Reading a nanobody interface with a methyltransferase domain

The starting design is a 112-residue nanobody that sits against a methyltransferase domain-containing protein from Mycolicibacterium elephantis, using its framework as well as its three CDR loops. Every structure and outcome here is computed, and none has been confirmed by experiment.

Target sequence: MWKDALVETFMAPYCVGAAVVEIAPGYGRWSEFLVDSARSVVLVDINENCLNTCRQRFGHLDHVEYQLGDGQSVPAADGCVDFVWSFDSFVHMDAEVVRSYIFEIGRVLRPGGSAVVHHADKRGWSLALAPLTCRLGTVGRVVQQVASQGRLRDDGNRSNVTGEMVAGWAADAGMSVTQTDSWGEAGEYTVAKYRDLISVLQKPFA

Starting nanobody: EVQLVESGGGLVQAGGSLRLSCVASGIDIEGRLMAWYRQPPGNERDWVATIQDDDIEYADSVKGRFTVSRDNAKNTLYLQMNSLEPEDTATYYCWDNESNIWGQGTLVTVSS

In silico complex, binder last:
């Protein structure tokens, strides 16, 4: 239900008959929806095991390609892609990597093309915790350890990216951005509890 | 250090059932993207099933027969295998996406 609503809101408007690139498909969780409606799909992942899983799932389809990524570029020519999709992947990437992909998205999208990317918005609680830990000293370190193990566990894989950074990079790459944390008819589905955003990037018509 | 240790493999007759366990250490498995793979004798490793949060996806060849679950308190991922067929004979591996760590595997042999 939440996945169908996500697809209806953020994927379906852009992918019908489109030349699509998916960045970091993992096991193909979202790829299964893209391949049903897209004209072509290029799956790009730095993890060869993930691409092999996708080949097992989608290898019978003639319009799907698989490219081992380098972690920073999109394997497509300038201005030739209609739609770029990435979900649940950028949230684990460093700012430099996310920035590189945003600029590459701007490069590969045709005029009027679009992208949807799910990324971190890590501005709030990190800032709040830093002043508190400075004032608390040793007690602050103990509180952080308990919070990390209980509710606020940070395994070091969370991105240091903010929505403001993504919007800035998108603008520098020649794209407009709309950011939201929720979807569904009543806004009942959200990534706000993970402190993430969904950015819709749009390249102007020529 | 992340370690994944599979167990529960063995010899079983066709139509039988078996439950595999993957005990994790060095990570908390709750919510993580983890998967089961298998390598049939003399063949490449095949994807079996993936779990992320409560979302589970199965390979077509096992759908309806295999069930993935996890016990967060025991930090253990399970693969319940029912209606086993000789084609299910393989070494089964547990894998964690984020660390890219594999277990050493547990052998399942299904006889006619």
């Amino acid at each position: 239900m939440w996945k169908d609503a996500l697809v209806e809101t953020f994927m379906a408007p852009y992918c019908v008959g489109a030349a699509v690139v998916e960045i970091a498909p993992g096991y193909g969780r979202w790829s299964e929806f893209l391949v049903d409606s897209a004209r072509s799909v290029v799956l790009v992942d730095i993890n060869e095991n993930c691409l092999n899983t996708c080949r097992q799932r989608f290898g019978h389809l003639d319009h799907v390609e698989y490219q081992l990524g380098d972690g920073q570029s999109v394997p497509a020519a300038d201005g030739c892609v209609d739609f770029v999709w990435s979900f649940d992947s950028f949230v684990h990437m460093d700012a430099e990597v996310v920035r590189s992909y945003i600029f590459e998205i701007g490069r590969v999208l045709r005029p009027g093309g679009s992208a949807v990317v799910h990324h971190a918005d890590k501005r709030g609680w990190s800032l709040a915790l830093a002043p508190l830990t400075c004032r608390l000293g040793t007690v602050g370190r103990v509180v952080q350890q308990v919070a990390s193990q209980g509710r606020l566990r940070d395994d070091g894989n969370r991105s240091n990216v903010t929505g403001e950074m993504v919007a800035g990079w998108a603008a520098d790459a020649g794209m407009s951005v709309t950011q939201t944390d929720s979807w569904g008819e009543a806004g009942e589905y959200t990534v706000a509890k993970y402190r993430d955003l969904i950015s819709v990037l749009q390249k102007p018509f020529a | 250090e992340v370690q994944l240790v599979e167990s529960g493999g063995g010899l079983v007759q066709a139509g039988g059932s078996l439950r595999l366990s993957c005990v994790a250490s060095g990570i908390d498995i709750e919510g993580r993207l983890m998967a089961w793979y298998r390598q049939p004798p003399g063949n490449e490793r095949d994807w079996v099933a993936t779990i992320q949060d409560d979302d589970i996806e199965y390979a077509d060849s096992v759908k309806g027969r295999f069930t993935v679950s996890r016990d967060n308190a025991k930090n253990t991922l399970y693969l319940q295998m029912n209606s086993l067929e000789p084609e299910d004979t393989a070494t089964y591996y547990c894998w964690d996406n984020e660390s890219n760590i594999w277990g050493q595997g547990t052998l399942v042999t299904v006889s006619s």

Numbering runs sequentially along each chain, with no antibody scheme. The binder's Leu33, Thr50 and Glu57 gather around Tyr27 in a target loop, while binder Asp55 forms salt bridges with target Lys3 and Arg29. From the framework, Tyr37, Trp47 and Trp102 meet a helical stretch of the target running from Asn49 to Arg57.

In the model, does D28T + E57D tighten or loosen the complex? It tightens it. Binder position 28, in CDR1, makes no lasting contact either way. In CDR2, Glu57 lies against target Tyr27 and pairs with target Arg57, whereas the shorter Asp57 gives up that salt bridge and hydrogen bonds to Tyr27. Binder Trp47 also gains contact with Tyr27. A better fit around that ring may explain the gain, though this candidate cannot separate the swaps. Both carry forward.

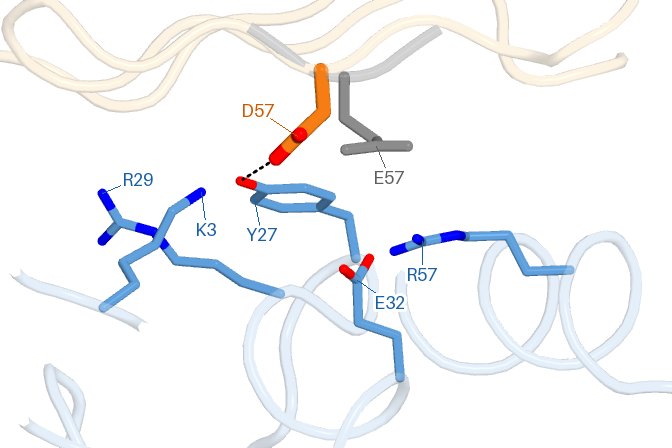
E57D is shown near target Tyr27, Glu32 and Arg57, with the old side chain gray, the new one orange and target residues blue. Dashes in these pictures mark polar contacts in a single prediction; the text counts only contacts that most of the models share.

What happens to predicted binding if we add L33Q? It improves, giving a new best design so far. Both side chains rest on target Tyr27 from CDR1, so the contacts leave the gain unexplained. Perhaps a polar amide suits this spot better than a hydrocarbon.

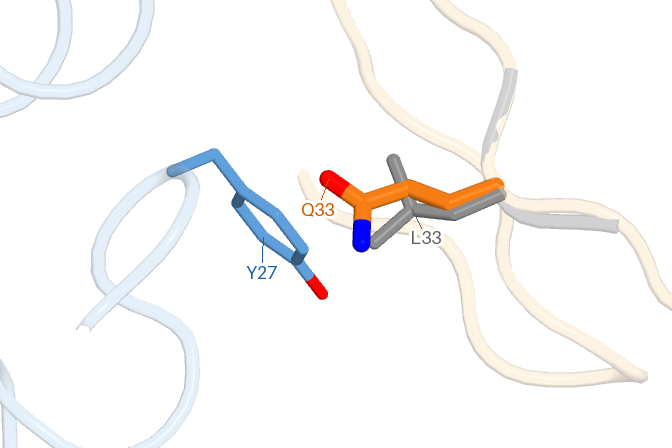
L33Q is shown beside target Tyr27.

Does T28Y + E98H improve modelled binding, or is it a liability? Neither; it's neutral. Binder Tyr28 grazes target Asp155. In CDR3, Glu98 only brushes target Asn157, while His98 hydrogen bonds to it and leans on target Asp154. Extra contacts need not make a better design, and neither swap is kept.

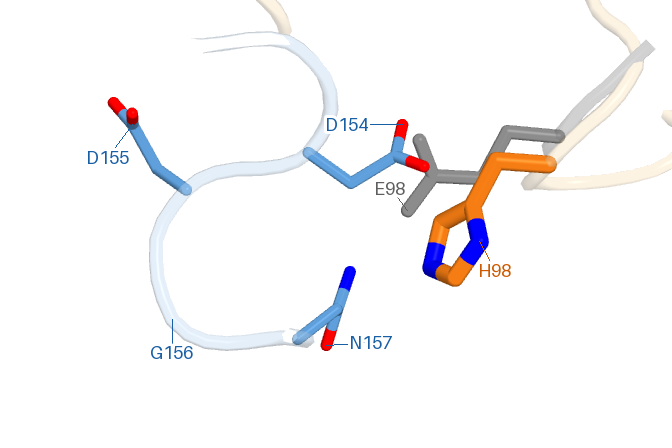
E98H is shown with target Asp154 through Asn157.

Would you say Q52R + D57P raises predicted binding? It doesn't; it lowers it sharply. The model cannot place this candidate reliably, so there are no new contacts to read. Proline cannot supply Asp57's side-chain hydrogen bond to target Tyr27, and arginine at binder position 52 would bring positive charge near target Arg29. Either could be responsible, and both are dropped.

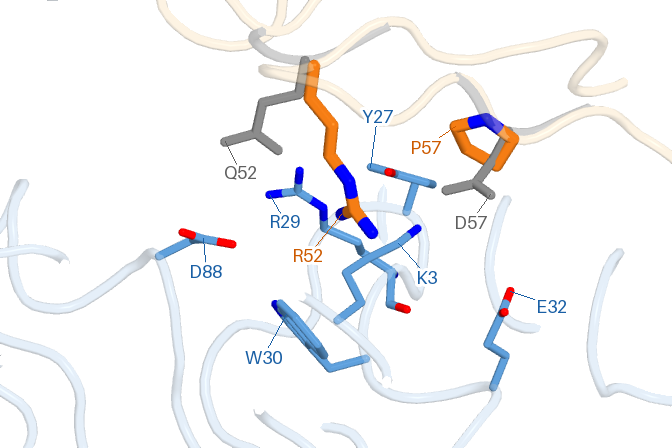
Q52R + D57P is laid onto the earlier design's pose, near target Tyr27, Arg29 and Asp88.

Does G31W + Q52L tighten or loosen the modelled complex? Neither; it is essentially unchanged. Binder Trp31, like the glycine before it, finds no steady partner. Leu52 lies against target Arg29, which Gln52 touches only lightly in this comparison, but the pair offers no advantage and is left behind.

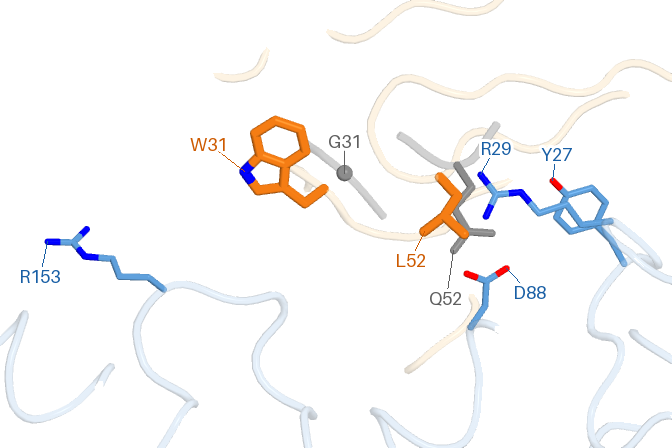
G31W + Q52L is shown with target Tyr27, Arg29, Asp88 and Arg153.

What happens to computed binding if we go with E98L? It improves. The binder exchanges glutamate's glancing contact with target Asn157 for leucine packed against target His92. A nonpolar side chain can cover a histidine ring without the cost of stripping water from a charge, which plausibly explains the benefit. Leu98 joins the best design so far.

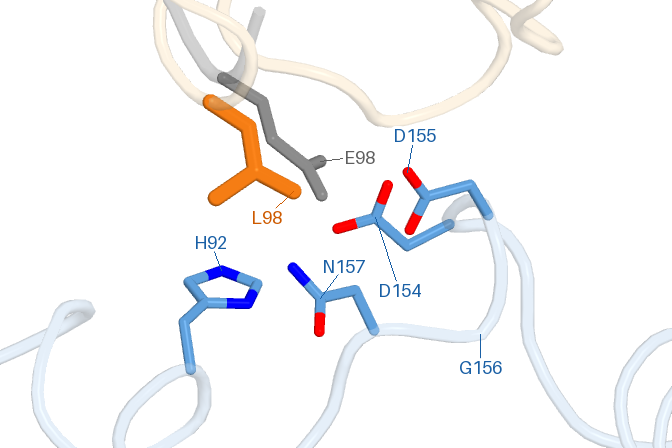
E98L is shown with target His92 and Asn157.

Does T50K + D57E improve predicted binding, or is it a liability? It's a serious liability, and it is discarded. Binder Thr50 and Asp57 both touch target Tyr27 beforehand; afterward, no dependable pose emerges. Longer charged side chains may crowd the tyrosine, but neither swap can be singled out.

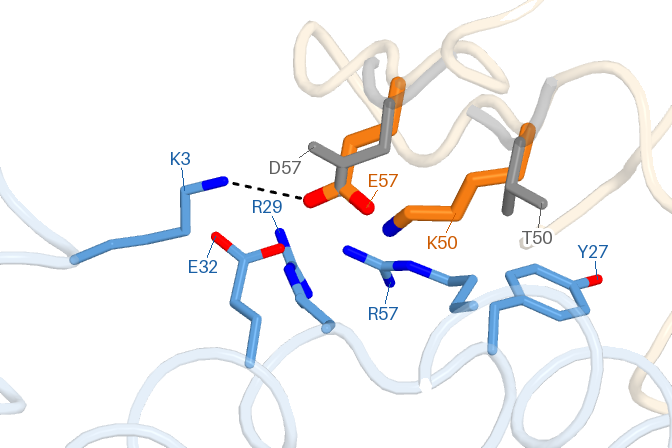
T50K + D57E is shown around target Tyr27, Glu32 and Arg57.

Can T28D raise modelled binding? It doesn't; binding is flat, and Thr28 stays. The restored aspartate forms a salt bridge with target Arg153, where threonine has no stable contact, yet gains nothing. This suggests that E57D was the useful half of the first candidate.

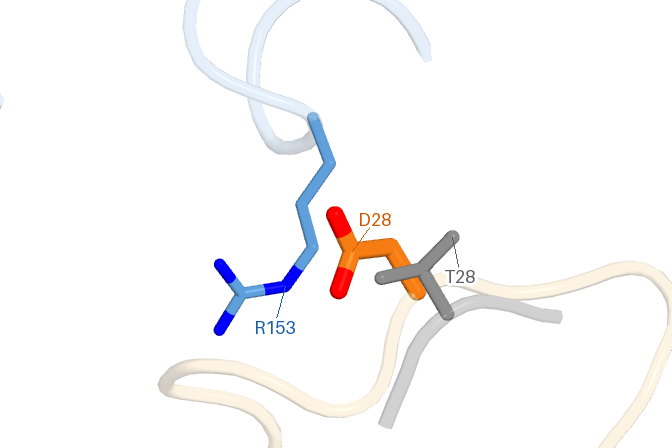
T28D is shown beside target Arg153.

Is the computed complex tighter or looser with G31N? Neither; it is about the same. This CDR1 position engages the target no more steadily as asparagine than as glycine, and Gly31 remains.

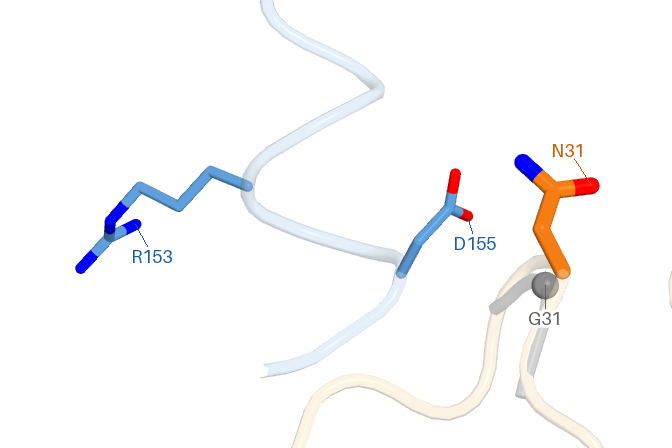
G31N is shown with target Arg153 and Asp155.

What becomes of predicted binding with W95N? It gets much weaker. Trp95, in CDR3, rests against target Asn49. Asparagine hydrogen bonds to target Asn49 and Tyr27, but the nanobody moves. Although some new contacts form, binder Tyr37 stops packing against Asn49, Trp47 leaves Tyr27, and Asp57 loses its hydrogen bond to Tyr27. The bulky indole probably braces the whole arrangement, and it stays.

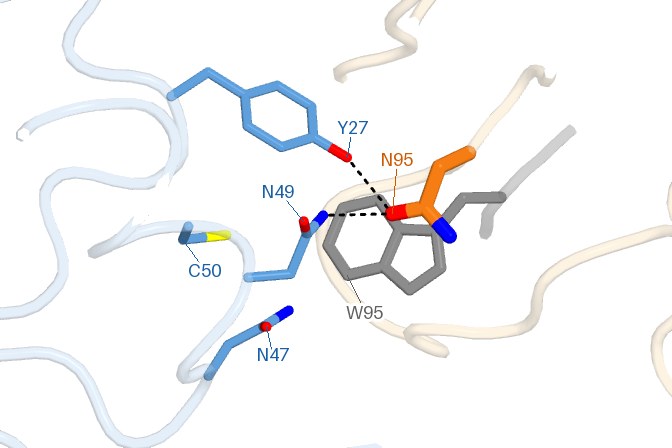
W95N is shown among target Tyr27, Asn47, Asn49 and Cys50.

Is G31E a help to modelled binding or a liability? Neither; it's neutral and is not adopted. Glutamate, like glycine, tryptophan and asparagine at this binder position, makes no lasting contact with the target.

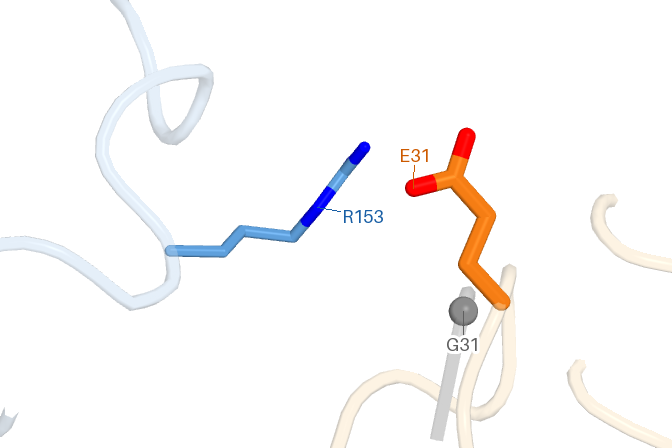
G31E is shown with target Arg153.

Does R32S raise computed binding? It doesn't; binding holds level. The binder's Arg32, in CDR1, only skims target Asp155, and serine gives up that touch at no evident cost. The best design so far retains arginine.

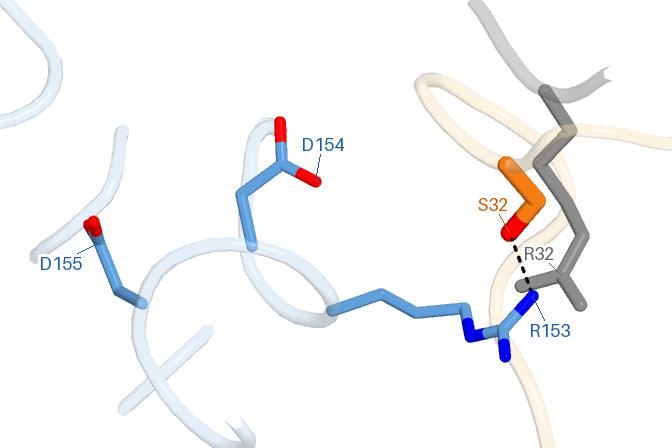
R32S is shown with target Arg153, Asp154 and Asp155.

In the model, does R32S + D55L tighten or loosen the complex? It loosens it greatly and is set aside. Since R32S alone is neutral, D55L is the likely cause. Leucine in this CDR2 position touches target Trp2 but cannot replace aspartate's salt bridges to target Lys3 and Arg29. The pose shifts, binder Gln52 loses a hydrogen bond to Arg29, and Leu98 comes off target His92. The charge pairing appears to anchor the nanobody.

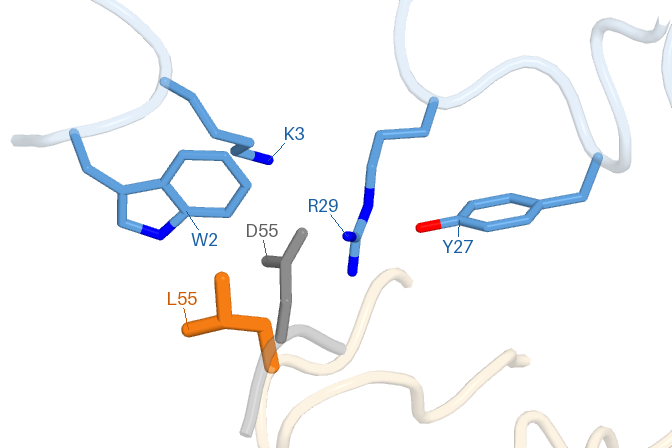
D55L is shown near target Trp2, Lys3 and Arg29.

What happens to predicted binding if we choose Q33F + D57E? It gets far weaker. Binder Phe33 reaches beyond target Tyr27 to Gly26 and Cys50. Glu57 regains the salt bridge with target Arg57 but lacks the hydrogen bond to Tyr27, and binder Trp47 loses that ring too. This mirrors the first candidate and casts suspicion on glutamate, though phenylalanine may share the blame. Neither is kept.

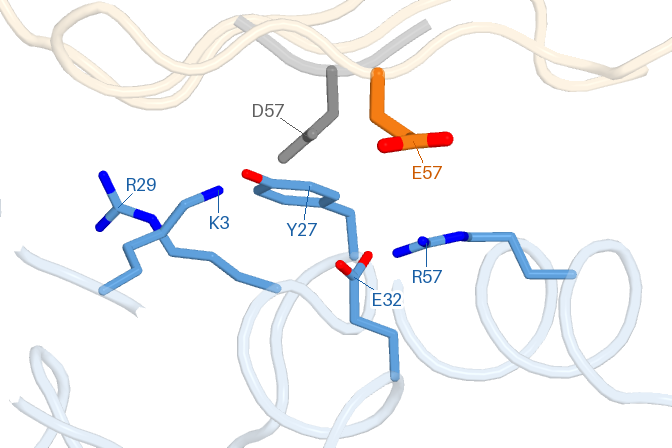
D57E is shown near target Tyr27, Glu32 and Arg57.

Does Q33L improve computed binding, or is it a liability? It's a liability. Leucine still meets target Tyr27, but the binder settles differently. The result agrees with the earlier gain from L33Q and suggests that Gln33, which stays, helps set the pose.

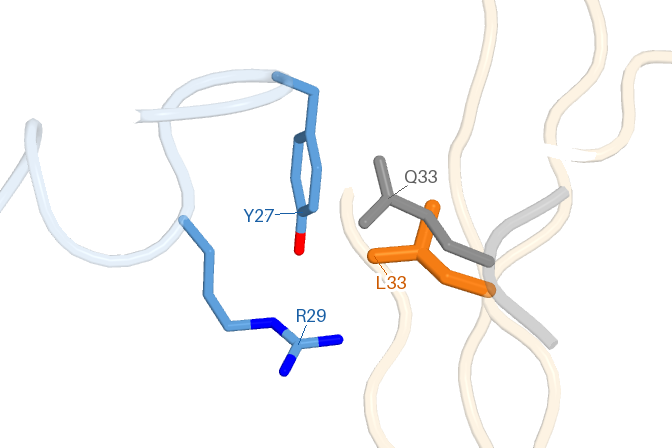
Q33L is shown with target Tyr27 and Arg29.

Would you expect E30D + T50V to raise modelled binding? It doesn't; it lowers it steeply, and the pair is dropped. Binder position 30 has no steady contact in either form. Val50 touches target Tyr27 as threonine does, but binder Trp47 loses its contact with that ring. Threonine's hydroxyl, which valine replaces with a methyl, may matter to the local fit, although T50V is not tested alone.

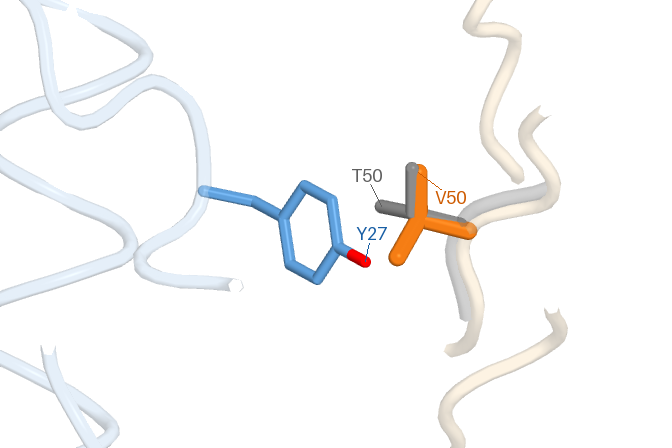
T50V is shown beside target Tyr27.

The best design overall carries D28T + L33Q + E57D + E98L. It is predicted to bind far better than the start, and its interface is modelled with confidence.

Final nanobody: EVQLVESGGGLVQAGGSLRLSCVASGITIEGRQMAWYRQPPGNERDWVATIQDDDIDYADSVKGRFTVSRDNAKNTLYLQMNSLEPEDTATYYCWDNLSNIWGQGTLVTVSS

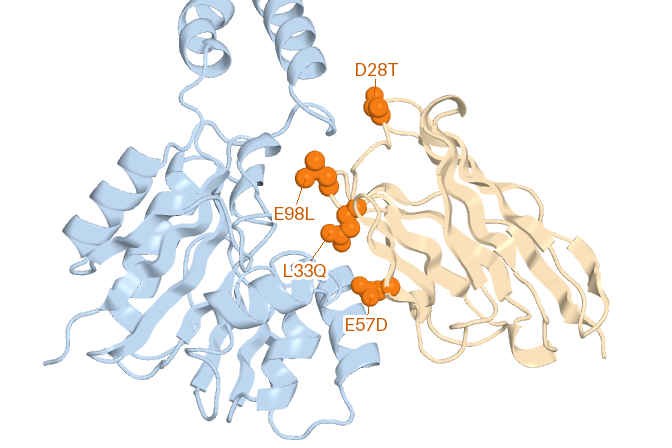
The whole final complex is shown with the target pale blue, the binder pale orange and the side chains that differ from the start as orange spheres.

So what does this target want from a binder? The predictions favor a close fit around target Tyr27, built from the binder's aromatic Trp47 and polar Gln33, Thr50 and Asp57. The short acid at position 57 hydrogen bonds to the tyrosine despite lying near target Glu32. They also favor an acid at binder position 55 to meet target Lys3 and Arg29, a nonpolar leucine at 98 against target His92, and the binder's aromatic Tyr37, Trp95 and Trp102 around target Asn49.

The swaps tried at binder positions 28, 31 and 32 appear to matter little. The predictions argue against trading Trp95 for a small polar residue, removing the charge at 55 or returning to leucine at 33. Paired swaps also counsel caution about replacing Thr50 or Asp57, or placing arginine at 52 or phenylalanine at 33. In these models, a new contact is a poor bargain when it disturbs the fit around target Tyr27.